How does a binder grip a site made of strand backbone and loops, where a lysine and an aspartate lie among hydrophobic side chains? Polar groups that lose their water need new partners, while the greasy ones need a matching shape. That was the problem posed to a nanobody by a CBM2 domain-containing protein from Actinomycetes. All structures and binding outcomes here were computed, not measured.

The target sequence: MTVKNTGQSAIDGWQLTWSYPGGQRVTSAWNATVTQSGAAVVARNTDWNRAIAPGATASFGVQGSLSGNNPSPAAFALNGSVCD

The starting nanobody: EVQLVESGGGVVQPGGSLRLSCAASGFTFSNYNMYWYRQAAGIERELIAYILSNGITNYVDSVKGRFTISRDNSENTMYLQMNSLRAEDTGLYYCARYSSPYTNIVIYGRPPSHWGQGTLVTVSS

Here is the predicted structure of the unmutated complex.
């Protein structure tokens, strides 16, 4: 996943949240600390990627398991703000 | 009802130019970031450019310097000026919008929620 800050203010510390609609489970992650409670997933910055300057990006990955289909999450939010 | 209608596609020779339009209705156009995608045969739709609600633009490398995205909020219309067209630019061009207004965060690879019907651009000699 690659998240771009298109605003004019720097982000210092980020938390990306989403909900898996199809029972997907996160099995591993890199460049982020990921937790999951039921369908709800939270990805938090590491110490080295906490800052996202205006126009900059942060990249992290997750690996998940699924049973059957793999529908996409309807929405993502960064620090509580809905993303595109 | 959200509606996005593309126009301006056609047949053009390599090196030529086209200007695409996306007419928007059913929402407050000025509040939303707007996106251009394209789809070549046998390939998934790919993001090529976007313009934020505040007018800031972004382009993928393959179109930088050749394509210019713009918007006219008074006309509820987004444009894509395509110059120096190449055969690999052939495809169906879509305008698109996500569900949320006023966002400053873009996640690459996430598909938009709303699409137009597409307008065909053919670049051939």
């Amino acid at each position: 996943m690659t998240v771009k800050n298109t605003g004019q203010s720097a982000i210092d510390g980020w938390q990306l949240t989403w909900s898996y609609p199809g029972g997907q489970r996160v099995t591993s992650a890199w460049n982020a600390t990921v937790t999951q409670s039921g369908a709800a997933v939270v990805a938090r910055n590491t110490d080295w990627n906490r800052a996202i300057a205006p126009g900059a990006t942060a990249s992290f990955g997750v690996q998940g398991s699924l049973s059957g289909n793999n529908p996409s999450p309807a929405a993502f939010a960064l620090n509580g703000s809905v993303c595109d | 009802e959200v509606q996005l209608v593309e126009s301006g596609g056609g047949v053009v020779q390599p090196g030529g130019s086209l200007r695409l339009s996306c007419a928007a209705s059913g929402f407050t156009f000025s509040n939303y970031n707007m996106y251009w995608y394209r789809q070549a045969a046998g390939i998934e739709r790919e993001l090529i450019a976007y313009i934020l609600s505040n007018g800031i633009t972004n382009y993928v490398d393959s179109v930088k310097g050749r394509f210019t995205i713009s918007r006219d909020n008074s006309e509820n219309t987004m444009y894509l000026q395509m110059n120096s067209l190449r055969a690999e630019d052939t495809g169906l061009y879509y305008c698109a919008r996500y569900s949320s207004p006023y966002t400053n965060i873009v996640i690459y690879g996430r598909p938009p929620s709303h699409w137009g019907q597409g307008t065909l651009v053919t670049v051939s000699s």

Residues are numbered sequentially along each chain, without an antibody numbering scheme. In the starting model, the binder's CDR3 paired its backbone with target T2, K4, T6 and D84. Each variant was built on the working design, meaning the best so far, and compared with it.

## Variant 1: Y35R

Basically, Y35R pushed predicted binding downward. This CDR1 tyrosine had rested against target D84 and hydrogen-bonded to it. You might expect arginine to suit an aspartate, but no reliable pose emerged, perhaps because a flexible chain could not stand in for the ring.

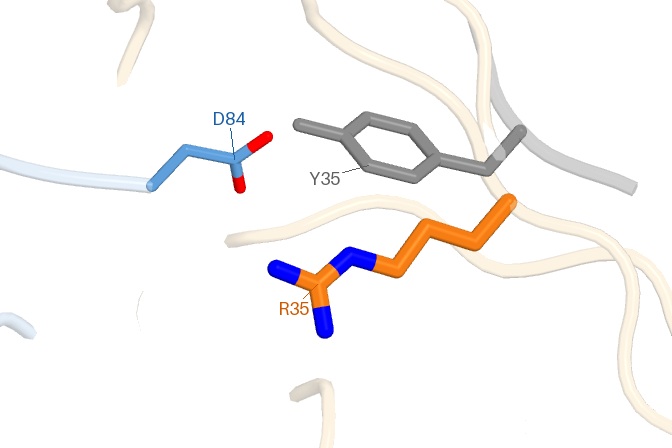
Y35R beside target D84, with the old side chain gray, the new one orange and the target blue. The close-ups each come from a single predicted structure, whose polar contacts are dashed; the description keeps to bonds found in a majority of the models.

## Variant 2: L52S

L52S was likely a setback for predicted binding. The CDR2 leucine had covered target T6, and with serine the binder's placement became uncertain. Presumably serine was too small to supply that nonpolar contact. The start remained the working design.

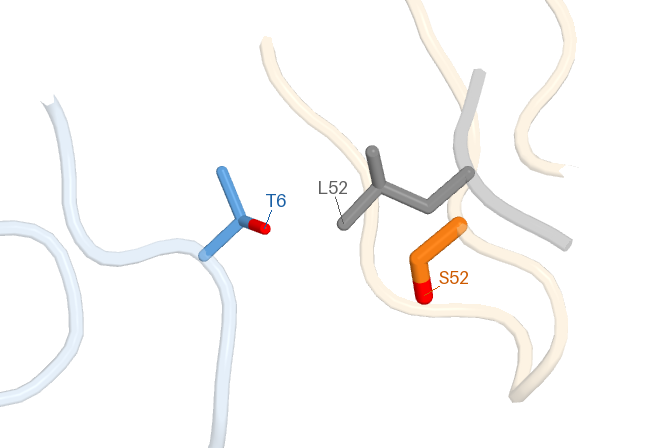
L52S beside target T6.

## Variant 3: Y35F and Y108V

Y35F with Y108V was a large predicted regression from the working design. Binder Y35 lost the hydroxyl that had bonded to target D84, and Y108 in CDR3 lost the ring that had lain across target T2 and K4. Either loss could explain why no dependable complex formed in the model.

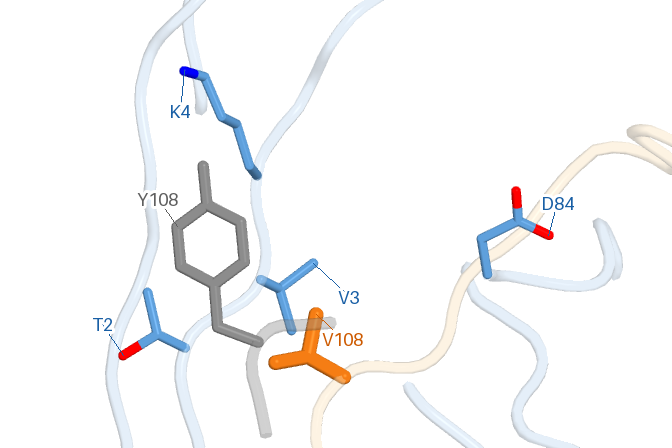
Y108V, overlaid on the earlier pose, with target T2, V3, K4 and D84.

## Variant 4: N104Y and I105V

Modelled with the target, the variant carrying N104Y and I105V seemed a stronger binder. In CDR3, Y104 kept the hydrogen bonds to target T6 and added backbone pairing with G7. The smaller V105 still touched target L78 and C83 and paired with the backbone of D84. The extra pairing may have helped, but neither replacement was tested alone. Both entered the working design.

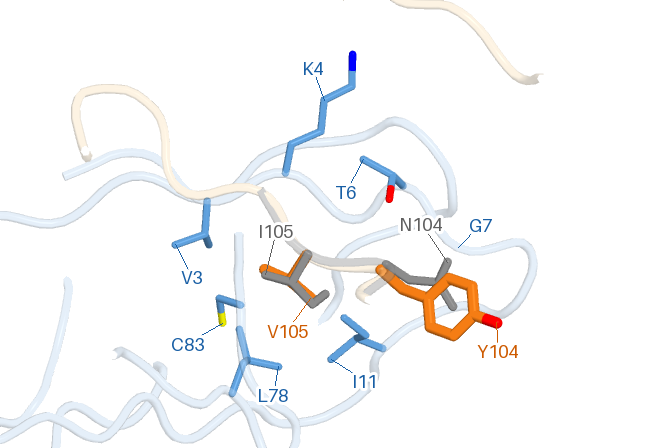
N104Y and I105V with target T6, G7, L78 and C83.

## Variant 5: Y50E and V105W

Predicted affinity after Y50E and V105W was sharply reduced. Binder Y50, in CDR2, had only grazed target K4 and T6, whereas V105 had nestled against target L78 and C83. The variant could not be placed reliably. Tryptophan may have overfilled that hydrophobic space, though the glutamate could also have hurt.

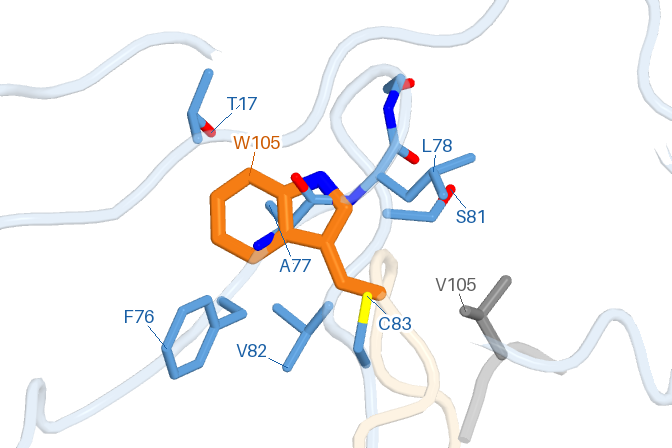
V105W, overlaid on the earlier pose, with target F76, L78 and C83.

## Variant 6: V106L

Basically, V106L drove expected binding far down. The CDR3 valine had paired its backbone with target K4 and leaned on T6, while leucine yielded no trustworthy pose. Valine branches at its beta carbon, which favors an extended strand. Leucine branches one carbon farther out and may have supported the pairing less well.

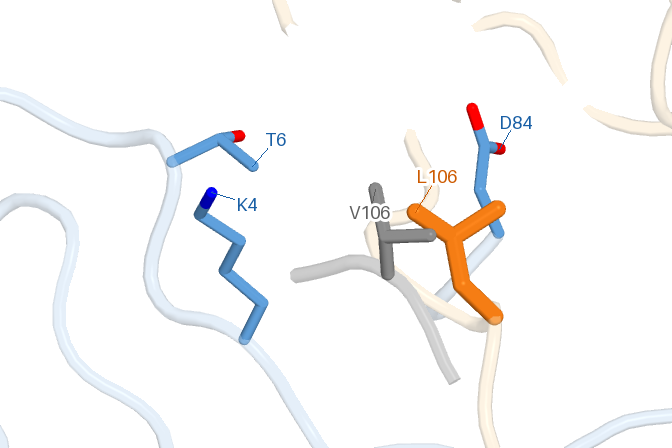
V106L, overlaid on the earlier pose, with target K4 and T6.

## Variant 7: V106I

V106I was likely an improvement in predicted binding. Isoleucine kept valine's contacts with target K4 and T6, while a hydrogen bond to K4 passed from binder N58 to binder Y50. These contacts do not fully explain the gain. Plausibly, isoleucine added a little bulk while keeping the beta branch that leucine lacked. It joined the working design.

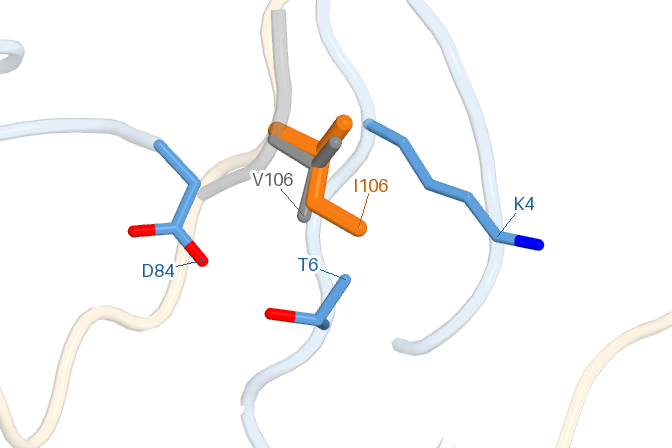
V106I with target K4 and T6.

## Variant 8: N33V

Against the working design, N33V was a steep computed regression. The CDR1 asparagine had hydrogen-bonded to target D84, and with valine no convincing arrangement appeared. Valine is similar in size, but its side chain cannot donate a hydrogen bond, so it probably left the aspartate short of a partner.

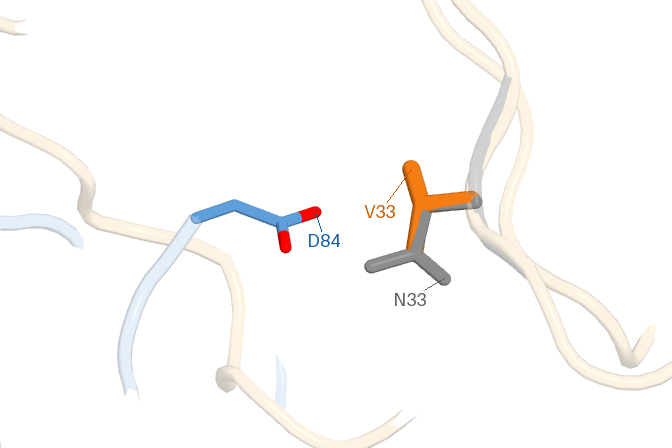
N33V, overlaid on the earlier pose, with target D84.

## Variant 9: V105A and I107V

The variant with V105A and I107V looked a much weaker binder in the model. Binder V105 had touched target L78 and C83, and its CDR3 neighbor I107 had touched target F76 and C83. With both shortened, the pose was uncertain, suggesting that too little side chain remained to cover this hydrophobic patch.

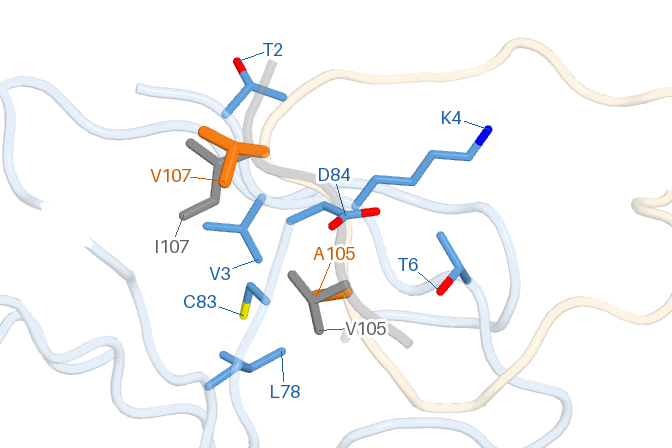
V105A and I107V with target L78, C83 and D84.

## Variant 10: Y104F and I106V

Computed affinity after Y104F and I106V was greatly reduced. In the working design, binder Y104 lay against target I11 and S81 and hydrogen-bonded to S81. Phenylalanine removed its hydroxyl, while valine undid the earlier gain beside target T6. No reliable pose resulted, and both replacements may have contributed.

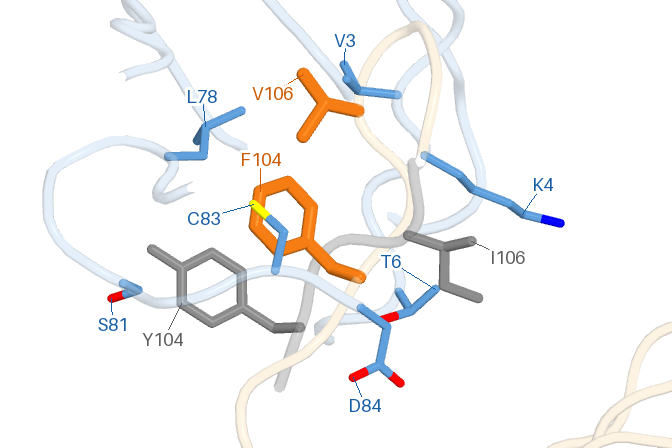
Y104F and I106V, overlaid on the earlier pose, with target K4, T6 and S81.

## Variant 11: I106W

Basically, I106W sent predicted binding steeply downward. Isoleucine had paired with the backbone of target K4 and rested on T6, but tryptophan left the complex unresolved. Its large ring and lack of a beta branch probably suited this strand poorly, consistent with the leucine result.

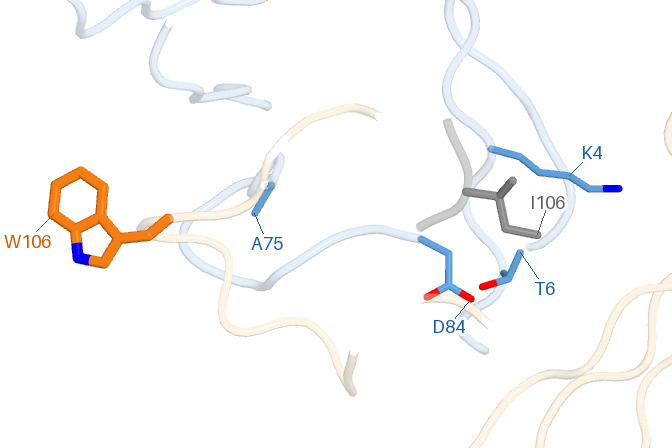
I106W, overlaid on the earlier pose, with target K4 and T6.

## Variant 12: Y35H and T103L

Y35H with T103L was likely a major setback for modelled binding. Binder Y35 and the CDR3 residue T103 had both pressed against target D84 and hydrogen-bonded to it. Histidine has a shorter reach and leucine has no hydroxyl, so either could have disturbed that polar setting. There was no dependable pose to tell us which.

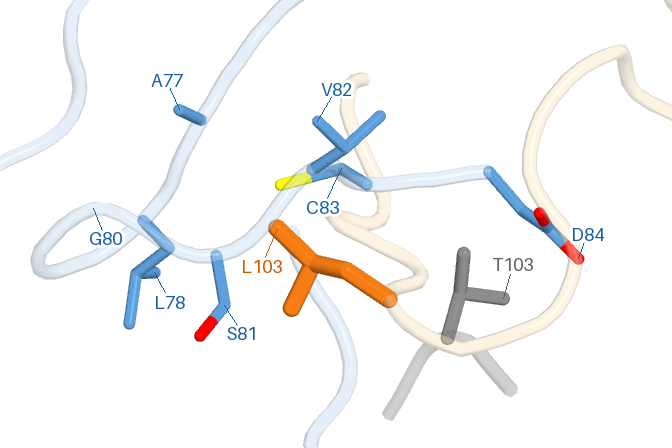
T103L, overlaid on the earlier pose, with target V82, C83 and D84.

## Variant 13: L52E and S100I

L52E with S100I marked a severe predicted regression. Binder L52 had contacted target T6, and S100 in CDR3 had sat against target V82. The variant found no clear placement. A charge may have been unwelcome at the first contact, or extra bulk at the second.

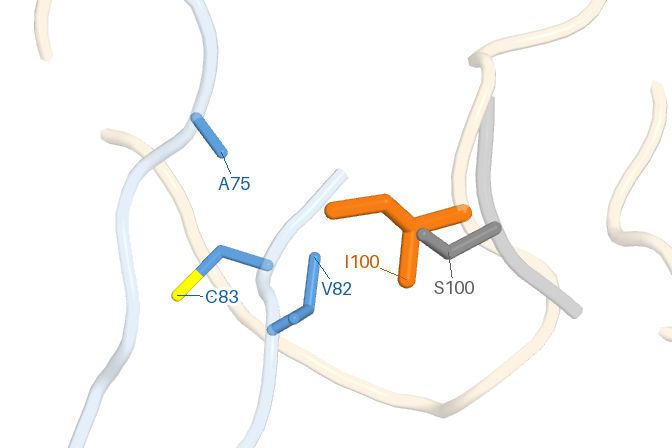
S100I, overlaid on the earlier pose, with target A75, V82 and C83.

## Variant 14: N58D and Y104N

Modelled in complex, the variant with N58D and Y104N appeared to bind more strongly. In CDR2, N58 had only brushed target K4, whereas D58 formed a salt bridge with it. Binder N104 gave up the tyrosine's contacts with target I11 and S81 but kept the backbone pairing with T6 and G7. The backbone of binder V105 also gained a hydrogen bond to T6. The salt bridge is an appealing explanation, though it was never isolated. Both replacements were carried forward.

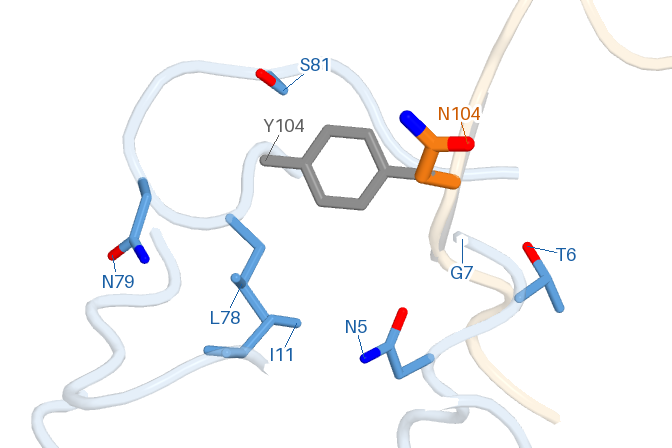
Y104N with target T6, G7, I11 and S81.

## Variant 15: T103R and V105T

Expected affinity after T103R and V105T was much lower. Binder T103 had hydrogen-bonded to target D84, and V105 had met target L78 and C83. With no credible pose, we can only infer that arginine was too long, or that threonine brought a hydroxyl into a greasy spot.

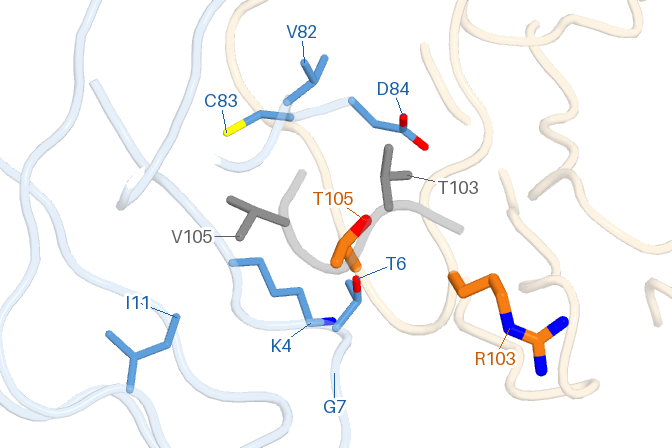
T103R and V105T, overlaid on the earlier pose, with target T6, V82, C83 and D84.

## Variant 16: Y50Q and L52S

Basically, Y50Q with L52S pushed computed binding a long way down. Binder Y50 had by now been hydrogen-bonding to target K4, with L52 covering target T6. Neither new residue could be placed with certainty. L52S had already hurt alone in the starting design, so the glutamine's share remained unknown.

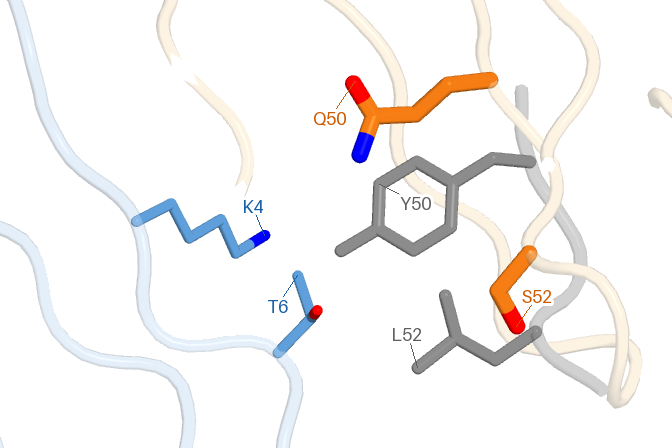
Y50Q and L52S with target K4 and T6.

## Variant 17: I107R

I107R was likely a serious setback for predicted binding. Isoleucine had sat against target F76 and C83 while its backbone paired with D84. Arginine gave no reliable complex, probably because burying a charge on that hydrophobic surface cost more than the nearby aspartate could repay.

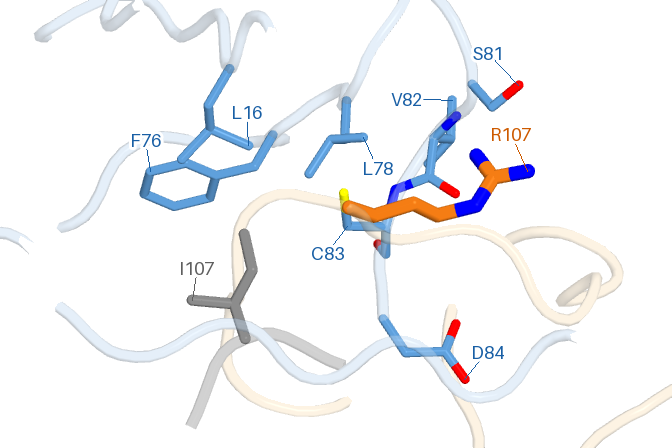
I107R, overlaid on the earlier pose, with target F76, C83 and D84.

## What this target wants

Variant 14 was the best overall, with a confidently modelled interface and far better predicted binding than the start. It carried N58D, I105V and V106I, position 104 having returned to asparagine.

Its sequence: EVQLVESGGGVVQPGGSLRLSCAASGFTFSNYNMYWYRQAAGIERELIAYILSNGITDYVDSVKGRFTISRDNSENTMYLQMNSLRAEDTGLYYCARYSSPYTNVIIYGRPPSHWGQGTLVTVSS

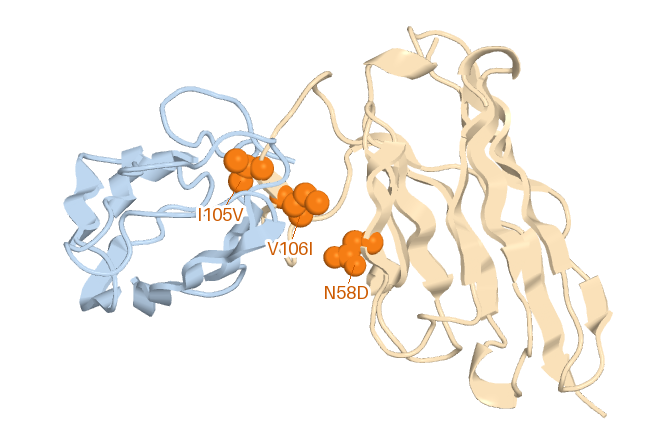
The whole final complex, with the target pale blue, the binder pale orange and the side chains that differ from the start as orange spheres.

The predictions favor a binder whose CDR3 residues 104 to 108 pair their backbone with the target. Within that stretch they favor medium-sized, beta-branched hydrophobic side chains: V105 against target L78 and C83, I106 against target T6, and I107 against target F76 and C83. Binder position 104 accommodated asparagine or tyrosine, and Y108 covered target T2 and K4.

Around that core, the favored design met target D84 with neutral hydrogen-bond donors at binder N33, Y35 and T103. It met target K4 with binder Y50 and an acidic D58, and kept binder L52 over target T6.

The predictions argue against leucine or tryptophan at binder position 106, arginine at 35 or 107, valine at 33 and serine at 52. On the less direct evidence of paired replacements, they also discourage making position 105 tiny, bulky or polar.